Biochemist: Let's start with the surface this antibody Fv covers on FlaF, a flagellar biosynthesis regulator from Devosia. Where does the binder sit? I'll give the sequences first.
Target, FlaF: MLLVKAAMGIQRVRDQWPVSFGELRVALTFNRKLWTVFMGSSVRDDNTLPAAVRQNVANLGIFILNETREILLEPTAPAKLDVLININRQLAAGLRGS
Starting binder, VH then VL: VH: EVQLVESGGGLVQPGGSLRLSCAASEFTFSDYNMSWVRQAPGKGLEWVSVIYSGGSTYYADSVKGRFTISRDNSKNTLYLQMNSLRAEDTGVYYCARFSFYFLRYWGQGTLVTVSS VL: DIQMTQSPSSLSASVGDRVTITCQASQDIDTSINWYQQKPGKAPKLLIFDKSGLATGVPSRFSASGSGTDFTFTISSLQPEDIATYYCHQSHSRQTTFGQGTRLEIK

Predicted starting complex, target first:
Amino acid sequence: MLLVKAAMGIQRVRDQWPVSFGELRVALTFNRKLWTVFMGSSVRDDNTLPAAVRQNVANLGIFILNETREILLEPTAPAKLDVLININRQLAAGLRGS
Amino acid sequence: EVQLVESGGGLVQPGGSLRLSCAASEFTFSDYNMSWVRQAPGKGLEWVSVIYSGGSTYYADSVKGRFTISRDNSKNTLYLQMNSLRAEDTGVYYCARFSFYFLRYWGQGTLVTVSS
Amino acid sequence: DIQMTQSPSSLSASVGDRVTITCQASQDIDTSINWYQQKPGKAPKLLIFDKSGLATGVPSRFSASGSGTDFTFTISSLQPEDIATYYCHQSHSRQTTFGQGTRLEIK
């Protein structure tokens, strides 16, 4: 699943810190592109997910994009990656449930 | 907005010691890595040392064993203890905020002159 | 460690000219190169990071490119306020290093 794949890529960067800026950018950009697609999908009429889930995806997407932008402008600590990893894993788990 | 102000430079004899300070303001100092970079008169930039937000420190080979970088997060202050100073240590010493990849904000520097 | 060889060491150009400065790394540094401007009597200022990222507030006439070991910094149309010394900087290794600088003057 792409959410888990993106989280694993960011987790690798987190665990091996510091990494090259290129490696950081690749991991964050993969996740940013994924969330851009999720945000676009969450507002479509033909989306079969519940309305509450679609709203959560849109809200989390805004947070993910803003946080990614700030990290890429000036990375400071690898712990700032943890919230991105957790959001992806929690959303992936929620989408698998019921 | 971000401000870094160095102090403690001066004239010192070879073999002597100085302690430089860098007062930081307008950002959460404890979240950021900090570096010292020096510039000999008429010469280029030379990285000296870094202290990470987690406390790890690293040094250029030219100063290793003689210089000690430290920080006091409660005072928003970066330090460089310079011992066994040599003529080639002469220069302007800048403190700078380090993002792991580049030096975003720089102070205006403090002059250290090592001369007999 | 990684040596950064910058050329030319000095350069004279007219307002409106395109200015090009090169930097060569002694080994492959991927994209881990930054460029700084230092005006006389002032601290250095970050212009470009990670090969081609433009720092906030830096005019678009500044750009950089390159790959591996060979990197180029460009001012597309020189302005009077661009009088400075320019430095490349590798951050590929923990032992980061600067080029020796290029002093840029107006004719």

Structural biologist: It covers a mostly nonpolar patch with charged residues at its rim. Unprefixed residues are the target's, H: and L: mark the binder's chains, and numbering is sequential along each chain. In the starting pose, H:F100 packs on W17 and T76, and H:Y101 reaches W17, S20, F21, L24 and P75. H:F102 lies on E74 and P75. At the rim, H:R97 pairs with E74 and L:D50 with R25, while L:F49 rests on F21. All of this is computed: the poses and every verdict on binding come from a model, and nothing here has been measured.

Biochemist: The first design combines H:Y52L and H:G54S in CDR-H2 with L:G53R in CDR-L2. True or false: with these, the binder is predicted to bind the target less well than the parent.

Structural biologist: False; it is predicted to bind better, so all three mutations carry forward. None of the old residues has a steady contact. Now H:L52 packs on W17, and L:R53 packs on F21 while its side chain hydrogen-bonds to the backbone of L72 and L73. H:S54 still touches nothing. The pose also shifts, bringing H:D31, H:Y32 and H:V50 onto A79, A77 and W17 but giving up the H:R97 salt bridge with E74. The new nonpolar and polar contacts probably outweigh that loss, though the mutations can't be credited separately.

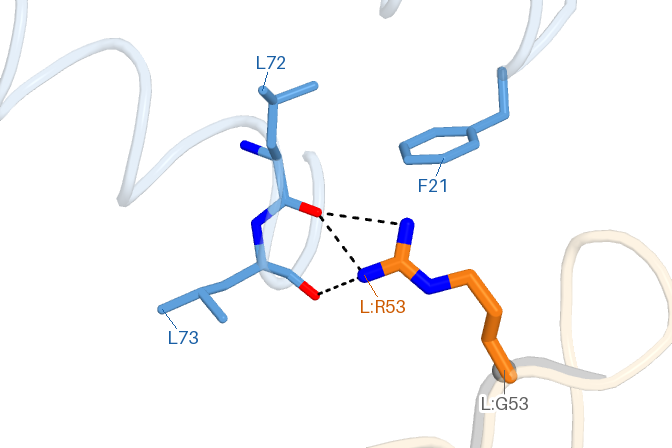
Close-up of L:G53R with F21, L72 and L73, the old binder laid onto the new pose; the old side chain is gray, the new one orange and the target's residues blue. Each close-up shows one of several predicted models, with close polar atoms joined by dashes; a bond that most other predictions lack is treated as absent in the text.

Biochemist: On that new parent, take H:S53L in CDR-H2 with H:F100L and H:Y101F in CDR-H3. Label the variant as a predicted gain, loss or neutral for binding.

Structural biologist: Loss, and a large one in the predictions; the parent stays. In it, H:S53 hydrogen-bonds to R14, H:F100 spreads over V19, L24, P75, T76, A77, P78 and L81, and H:Y101 packs on V19, S20 and F21. With the mutations, the model can't place the binder reliably, so there are no new contacts to read. Leucine at H:53 can't make a side-chain hydrogen bond, which may contribute, but the three changes can't be separated.

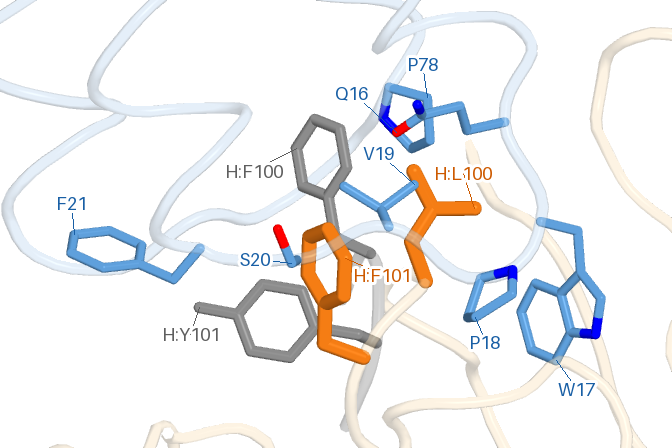
Close-up of H:F100L and H:Y101F, the variant laid onto the earlier design's pose, with Q16, W17, P18, V19, S20, F21 and P78.

Biochemist: Next, L:R53T alone, at the CDR-L2 position that became arginine. Could it cost the binder some of its predicted grip on the target?

Structural biologist: Yes, the grip is predicted to loosen, so arginine stays. L:R53 packs on F21 and hydrogen-bonds to the backbone of L72 and L73; L:T53 has no steady contact, probably because it is too short. The pose shifts too. H:R97 regains its salt bridge with E74, and H:F100 moves onto W17 and P18, but H:D31, H:Y32 and H:V50 lose A79, A77 and W17.

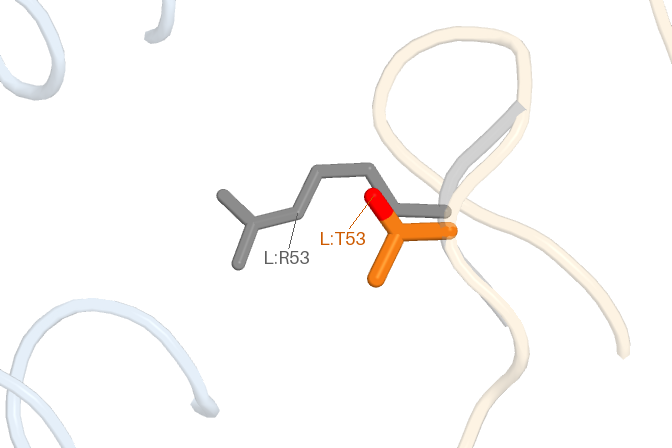
Close-up of L:R53T, the old binder laid onto the new pose, with no target residue close enough to be drawn.

Biochemist: Back to CDR-H3, with H:Y101I as the only mutation. True or false: the binder is no longer predicted to bind the target as well as the parent.

Structural biologist: False; the prediction is better binding, and H:I101 carries forward. The tyrosine packs on V19, S20 and F21, the isoleucine on F21 and P75. A purely nonpolar side chain plausibly suits those two neighbors. Around it, H:F102 gains E74 and L:F49 gains F21. There is a price: L:R53 loses its hydrogen bonds to L72 and L73 and now sits near R25, which has the same charge.

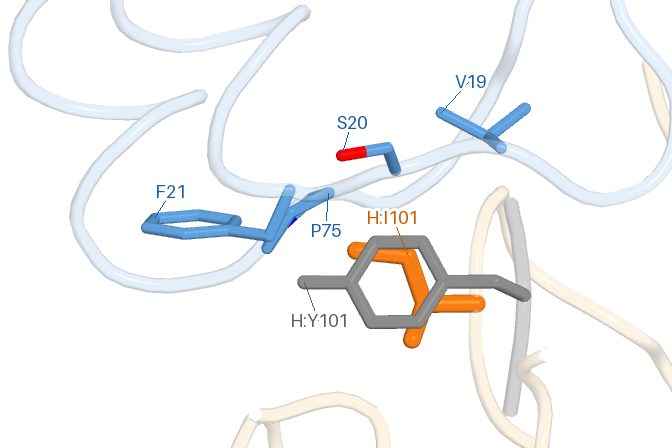
Close-up of H:Y101I with V19, S20, F21 and P75.

Biochemist: With H:I101 in the parent, consider H:Y58Q in CDR-H2, H:F100K in CDR-H3 and L:R94A in CDR-L3 together. Gain, loss or neutral for predicted binding?

Structural biologist: Loss, again predicted to be large, and the parent stands. There, H:Y58 packs on W17, and H:F100 packs on V19, P75, P78 and L81. L:R94 also packs on W17 and hydrogen-bonds to its backbone. The variant has no reliable pose. A lysine's charge is likely a poor fit among the nonpolar residues around H:100, but the other two mutations may share the blame.

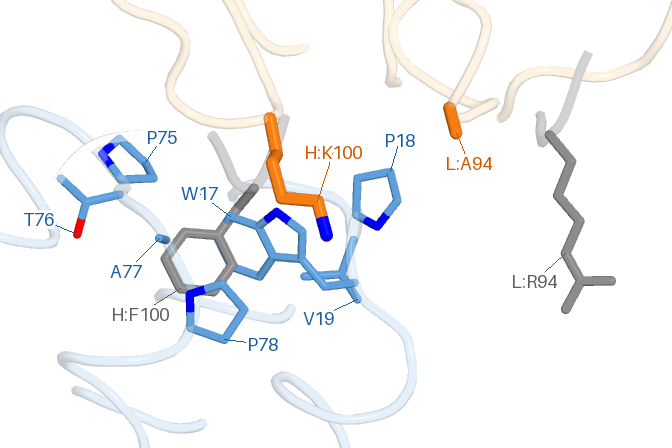
Close-up of H:F100K and L:R94A with W17, P18, V19, P75, T76, A77 and P78.

Biochemist: Then H:Y58R by itself, in CDR-H2. Could it cost the binder some of its predicted grip?

Structural biologist: No, the grip is predicted to stay about as before, and the parent keeps its tyrosine. Both side chains pack on W17; arginine is presumably long enough to keep covering it. L:R94 does lose its hydrogen bond to the W17 backbone, with no clear effect on the prediction.

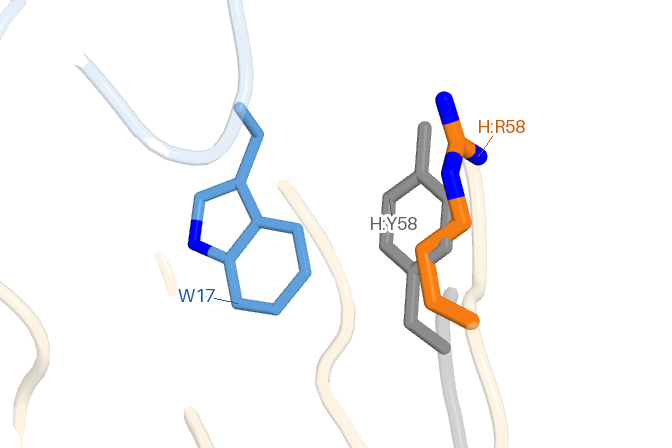
Close-up of H:Y58R with W17.

Biochemist: H:F98E, in CDR-H3, swaps an aromatic for an acid. True or false: the binder is no longer predicted to bind as well as the parent.

Structural biologist: False; it is predicted to bind about equally well, and the parent is unchanged. H:F98 packs on W17. H:E98 still does, and adds a hydrogen bond to it, which may make up for the lost aromatic surface.

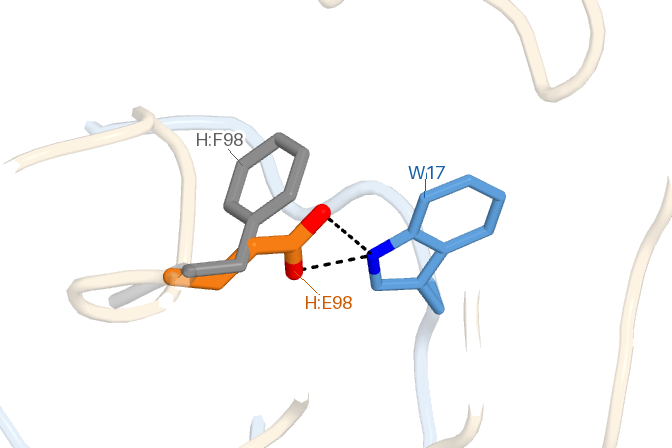
Close-up of H:F98E with W17.

Biochemist: Now H:L52R, at the CDR-H2 position that gained a leucine earlier. What label does it get for predicted binding?

Structural biologist: Loss, a large one by the model's reckoning, and from a single mutation. The parent keeps H:L52, which packs on W17. With arginine there, the pose is no longer dependable. A bulky charged side chain probably doesn't suit this spot, even though H:58, which also faces W17, accepts one.

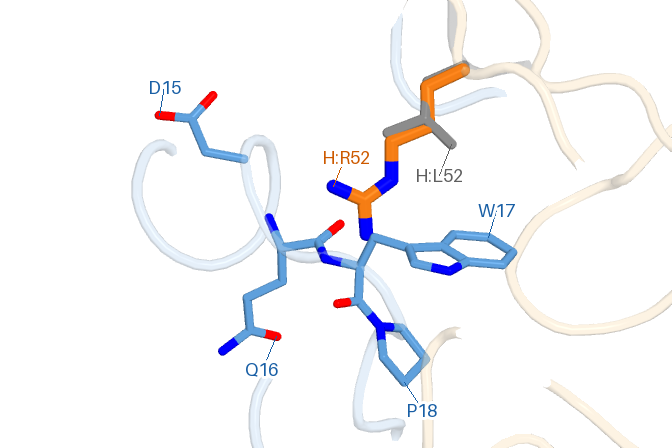
Close-up of H:L52R, the variant laid onto the earlier design's pose, with D15, Q16, W17 and P18.

Biochemist: Consider H:V50P and H:Y58S in CDR-H2 with H:S99D in CDR-H3. Could they cost the binder some of its predicted grip?

Structural biologist: Yes, much of it, according to the model, so none is kept. In the parent, H:V50 and H:Y58 both pack on W17, while H:S99 packs on T76 and its side chain hydrogen-bonds to the backbone of P75. The variant gives no trustworthy pose. Serine at H:58 is probably too small to cover W17 as tyrosine does, but the share of each mutation is unknown.

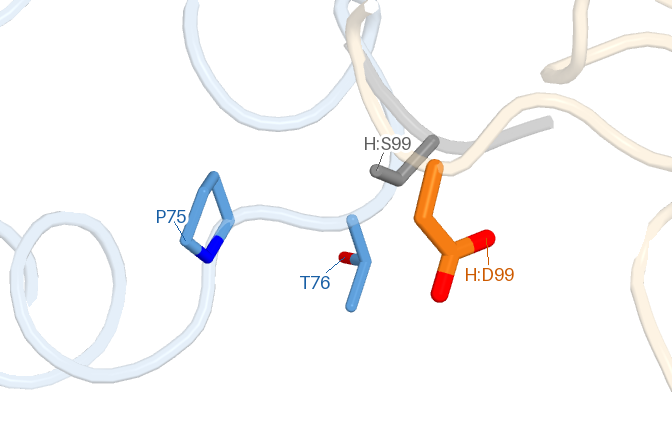
Close-up of H:S99D with P75 and T76.

Biochemist: The next design joins H:S53T in CDR-H2, H:F100I in CDR-H3 and L:R53P in CDR-L2. True or false: it is no longer predicted to bind as well as the parent.

Structural biologist: True; it is predicted to bind far less well, and the parent remains. Here H:S53 is only loosely near R14 and P78. H:F100 packs on V19, P75, P78 and L81, and L:R53 packs on F21 close to R25. The model loses its confidence in the pose. Proline can't reach as arginine does, a likely part of the problem, but H:F100I is an equally open suspect.

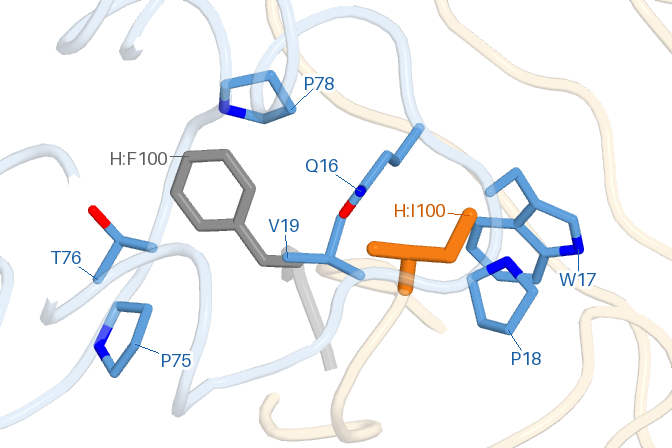
Close-up of H:F100I, the variant laid onto the earlier design's pose, with Q16, W17, P18, V19, P75, T76 and P78.

Biochemist: In CDR-H1, H:N33H stands alone. Gain, loss or neutral for predicted binding?

Structural biologist: Gain, by the prediction, and H:H33 joins the parent. The asparagine comes near W17 and P78 without making much contact; the histidine packs on both. Its aromatic ring is probably a better partner for tryptophan and proline than a small polar amide.

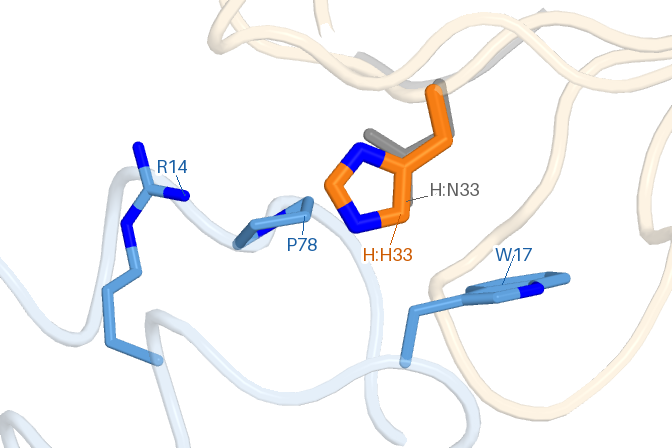
Close-up of H:N33H with R14, W17 and P78.

Biochemist: On the parent with H:H33, take H:S53T in CDR-H2, H:S99D in CDR-H3 and L:A55L in CDR-L2. Could this trio cost the binder some of its predicted grip?

Structural biologist: No, the grip is predicted to tighten, and all three carry forward. H:T53 keeps the hydrogen bond that H:S53 makes to R14. H:D99 still packs on T76 but loses the serine's hydrogen bonds to the backbone of P75 and T76. L:A55 hardly meets E74, whereas L:L55 packs on it, probably because it is larger. H:I101 also gains V19 and S20, while H:F102, H:R104 and L:F49 stop packing on E74. Which mutation matters most is unresolved.

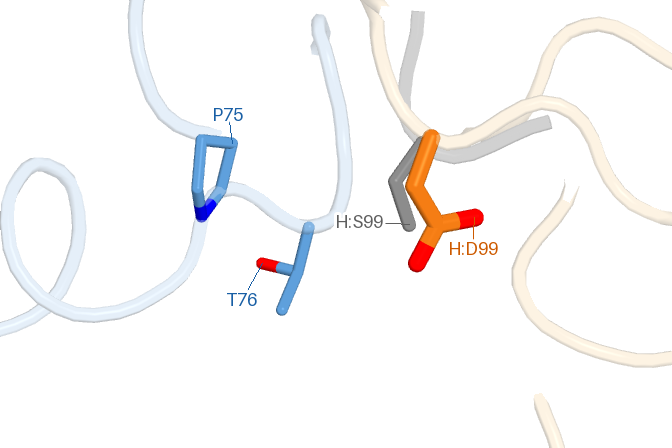
Close-up of H:S99D with P75 and T76.

Biochemist: Three mutations in CDR-L3 now: L:S91V, L:H92K and L:R94K. True or false: the binder is no longer predicted to bind as well as the parent.

Structural biologist: False; the prediction is about level, so the parent stays. Positions L:91 and L:92 only skirt P18 before and after. L:R94 packs on W17 and P18, and its side chain hydrogen-bonds to the W17 backbone. L:K94 keeps W17 and bonds to it through its own backbone instead, which may be why little changes. Elsewhere, H:I101 trades S20 for P75, L:T96 gains W17, and L:F49 loses F21.

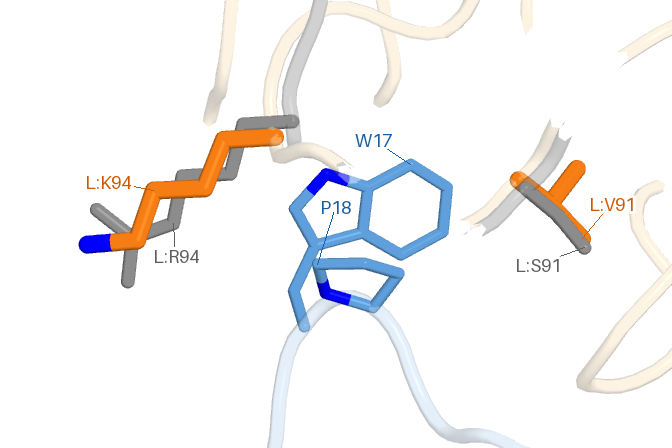
Close-up of L:R94K and L:S91V with W17 and P18.

Biochemist: Keep L:H92K and L:R94K, but pair them with H:F98L in CDR-H3. How would you label that for predicted binding?

Structural biologist: Loss, a plain one in the model, and the parent holds. H:L98 packs on W17 just as H:F98 does. L:K92 stays at the edge of P18, and L:K94 packs on W17 and P18, with a backbone hydrogen bond to W17. H:F100 gains V13, L24 and a backbone-to-backbone hydrogen bond with T76, but loses A77, and H:I101 loses S20. The salt bridge between H:R104 and E74 also disappears, which may explain the drop. Suspicion falls on H:F98L, since both lysines were also in the level design, but it wasn't tested alone.

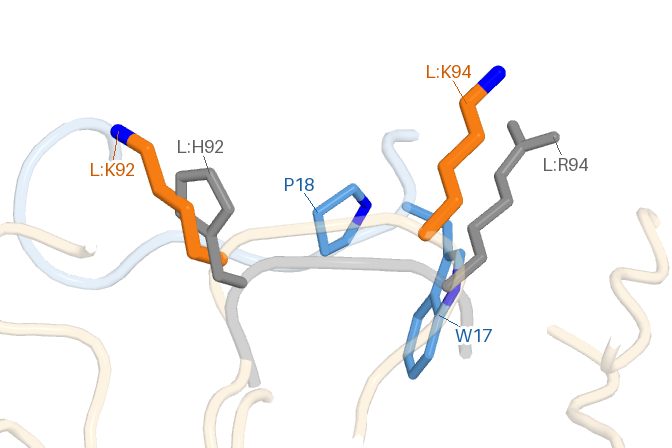
Close-up of L:R94K and L:H92K with W17 and P18.

Biochemist: That leaves L:H92K to be seen alone. Could it cost the binder some of its predicted grip?

Structural biologist: No, the predicted grip stays about the same, and the parent keeps its histidine. Both side chains lie near P18 with little real contact, so the swap probably has little to disturb. H:F100 picks up L24.

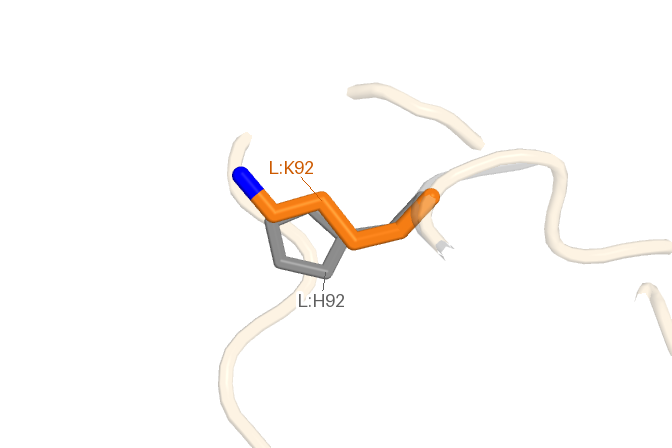
Close-up of L:H92K, with no target residue close enough to be drawn.

Biochemist: Add L:D30G in CDR-L1 to L:S91V and L:H92K. True or false: the binder is no longer predicted to bind as well as the parent.

Structural biologist: False; it is predicted to do about as well, and the parent is unchanged. L:30 has no steady contact as aspartate or glycine, and L:91 and L:92 again only skirt P18. H:I101 loses S20 and L:F49 loses F21, but the mutated positions themselves seem to carry little of the binding.

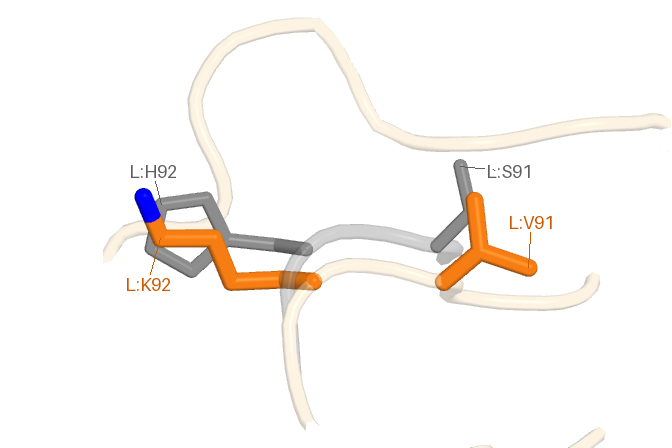
Close-up of L:S91V and L:H92K, with no target residue close enough to be drawn.

Biochemist: And L:D50V, alone in CDR-L2? Gain, loss or neutral for predicted binding?

Structural biologist: Loss, and the model makes it a large one, so aspartate stays. Both side chains pack on F21. H:F100 even gains L24 and a backbone-to-backbone hydrogen bond with T76, and L:F49 gains E74, though it loses F21 and H:I101 loses S20. These contacts don't explain so large a drop. One possibility is the missing negative charge near R25, which L:D50 paired with in the starting pose.

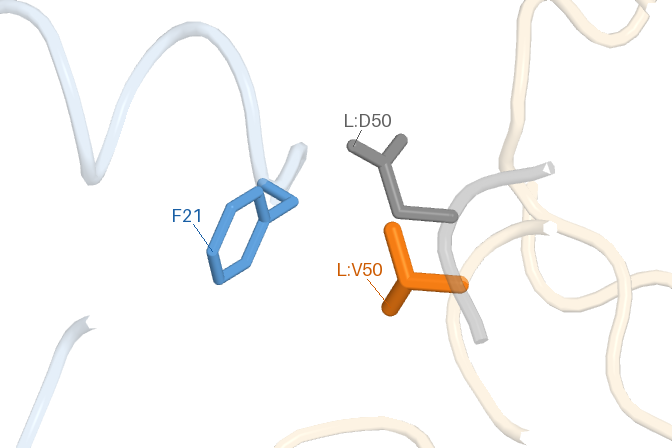
Close-up of L:D50V with F21.

Biochemist: So which design comes out on top?

Structural biologist: The parent that L:D50V was compared with. Relative to the start, it carries H:N33H, H:Y52L, H:S53T, H:G54S, H:S99D, H:Y101I, L:G53R and L:A55L, and it is predicted to bind far better.
Best design, VH then VL: VH: EVQLVESGGGLVQPGGSLRLSCAASEFTFSDYHMSWVRQAPGKGLEWVSVILTSGSTYYADSVKGRFTISRDNSKNTLYLQMNSLRAEDTGVYYCARFDFIFLRYWGQGTLVTVSS VL: DIQMTQSPSSLSASVGDRVTITCQASQDIDTSINWYQQKPGKAPKLLIFDKSRLLTGVPSRFSASGSGTDFTFTISSLQPEDIATYYCHQSHSRQTTFGQGTRLEIK

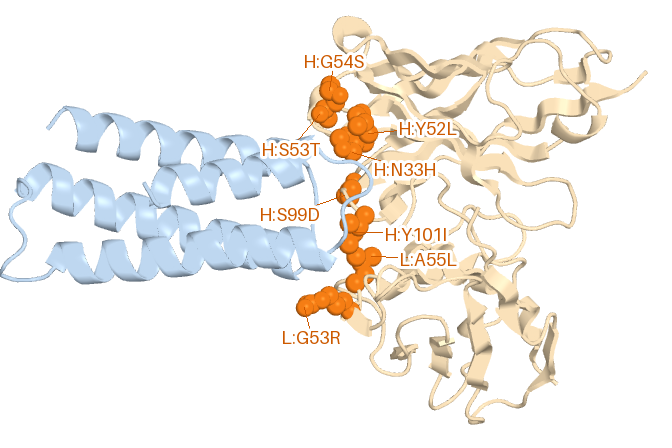
The whole final complex, target pale blue and binder pale orange, with the side chains that differ from the start as orange spheres.

Biochemist: What does this target want from a binder, then?

Structural biologist: Above all, the predictions favor covering W17. H:V50, H:L52, H:Y58 and H:F98 do that, with framework H:W47 and L:R94. H:52 wants a nonpolar side chain; arginine there is predicted to be very costly. H:58 takes tyrosine or arginine, and H:98 phenylalanine or glutamate. At H:33, histidine is favored over asparagine.

The second anchor is H:F100, set among V19, P75, A77, P78 and L81. Leucine, isoleucine and lysine there appear only in combinations that fail badly, so keeping phenylalanine is the cautious choice. Next to it, isoleucine at H:101 is favored over tyrosine, against V19, S20 and F21.

On the light chain, keep the acid at L:50 and the long arginine at L:53, since valine and threonine, each tested alone, are predicted to hurt. At L:94, arginine or lysine seems to serve; alanine was seen only in a failing group.

The rim is less certain. A hydroxyl side chain at H:53 can reach R14, H:R104 can pair with E74, and leucine at L:55 packs on E74, but the H:53 and L:55 changes were never isolated. L:92 looks free to vary. What to avoid is a charge at H:52, a lost acid at L:50, a short side chain at L:53, and several simultaneous changes to the residues that hold W17 and the P75 to P78 stretch.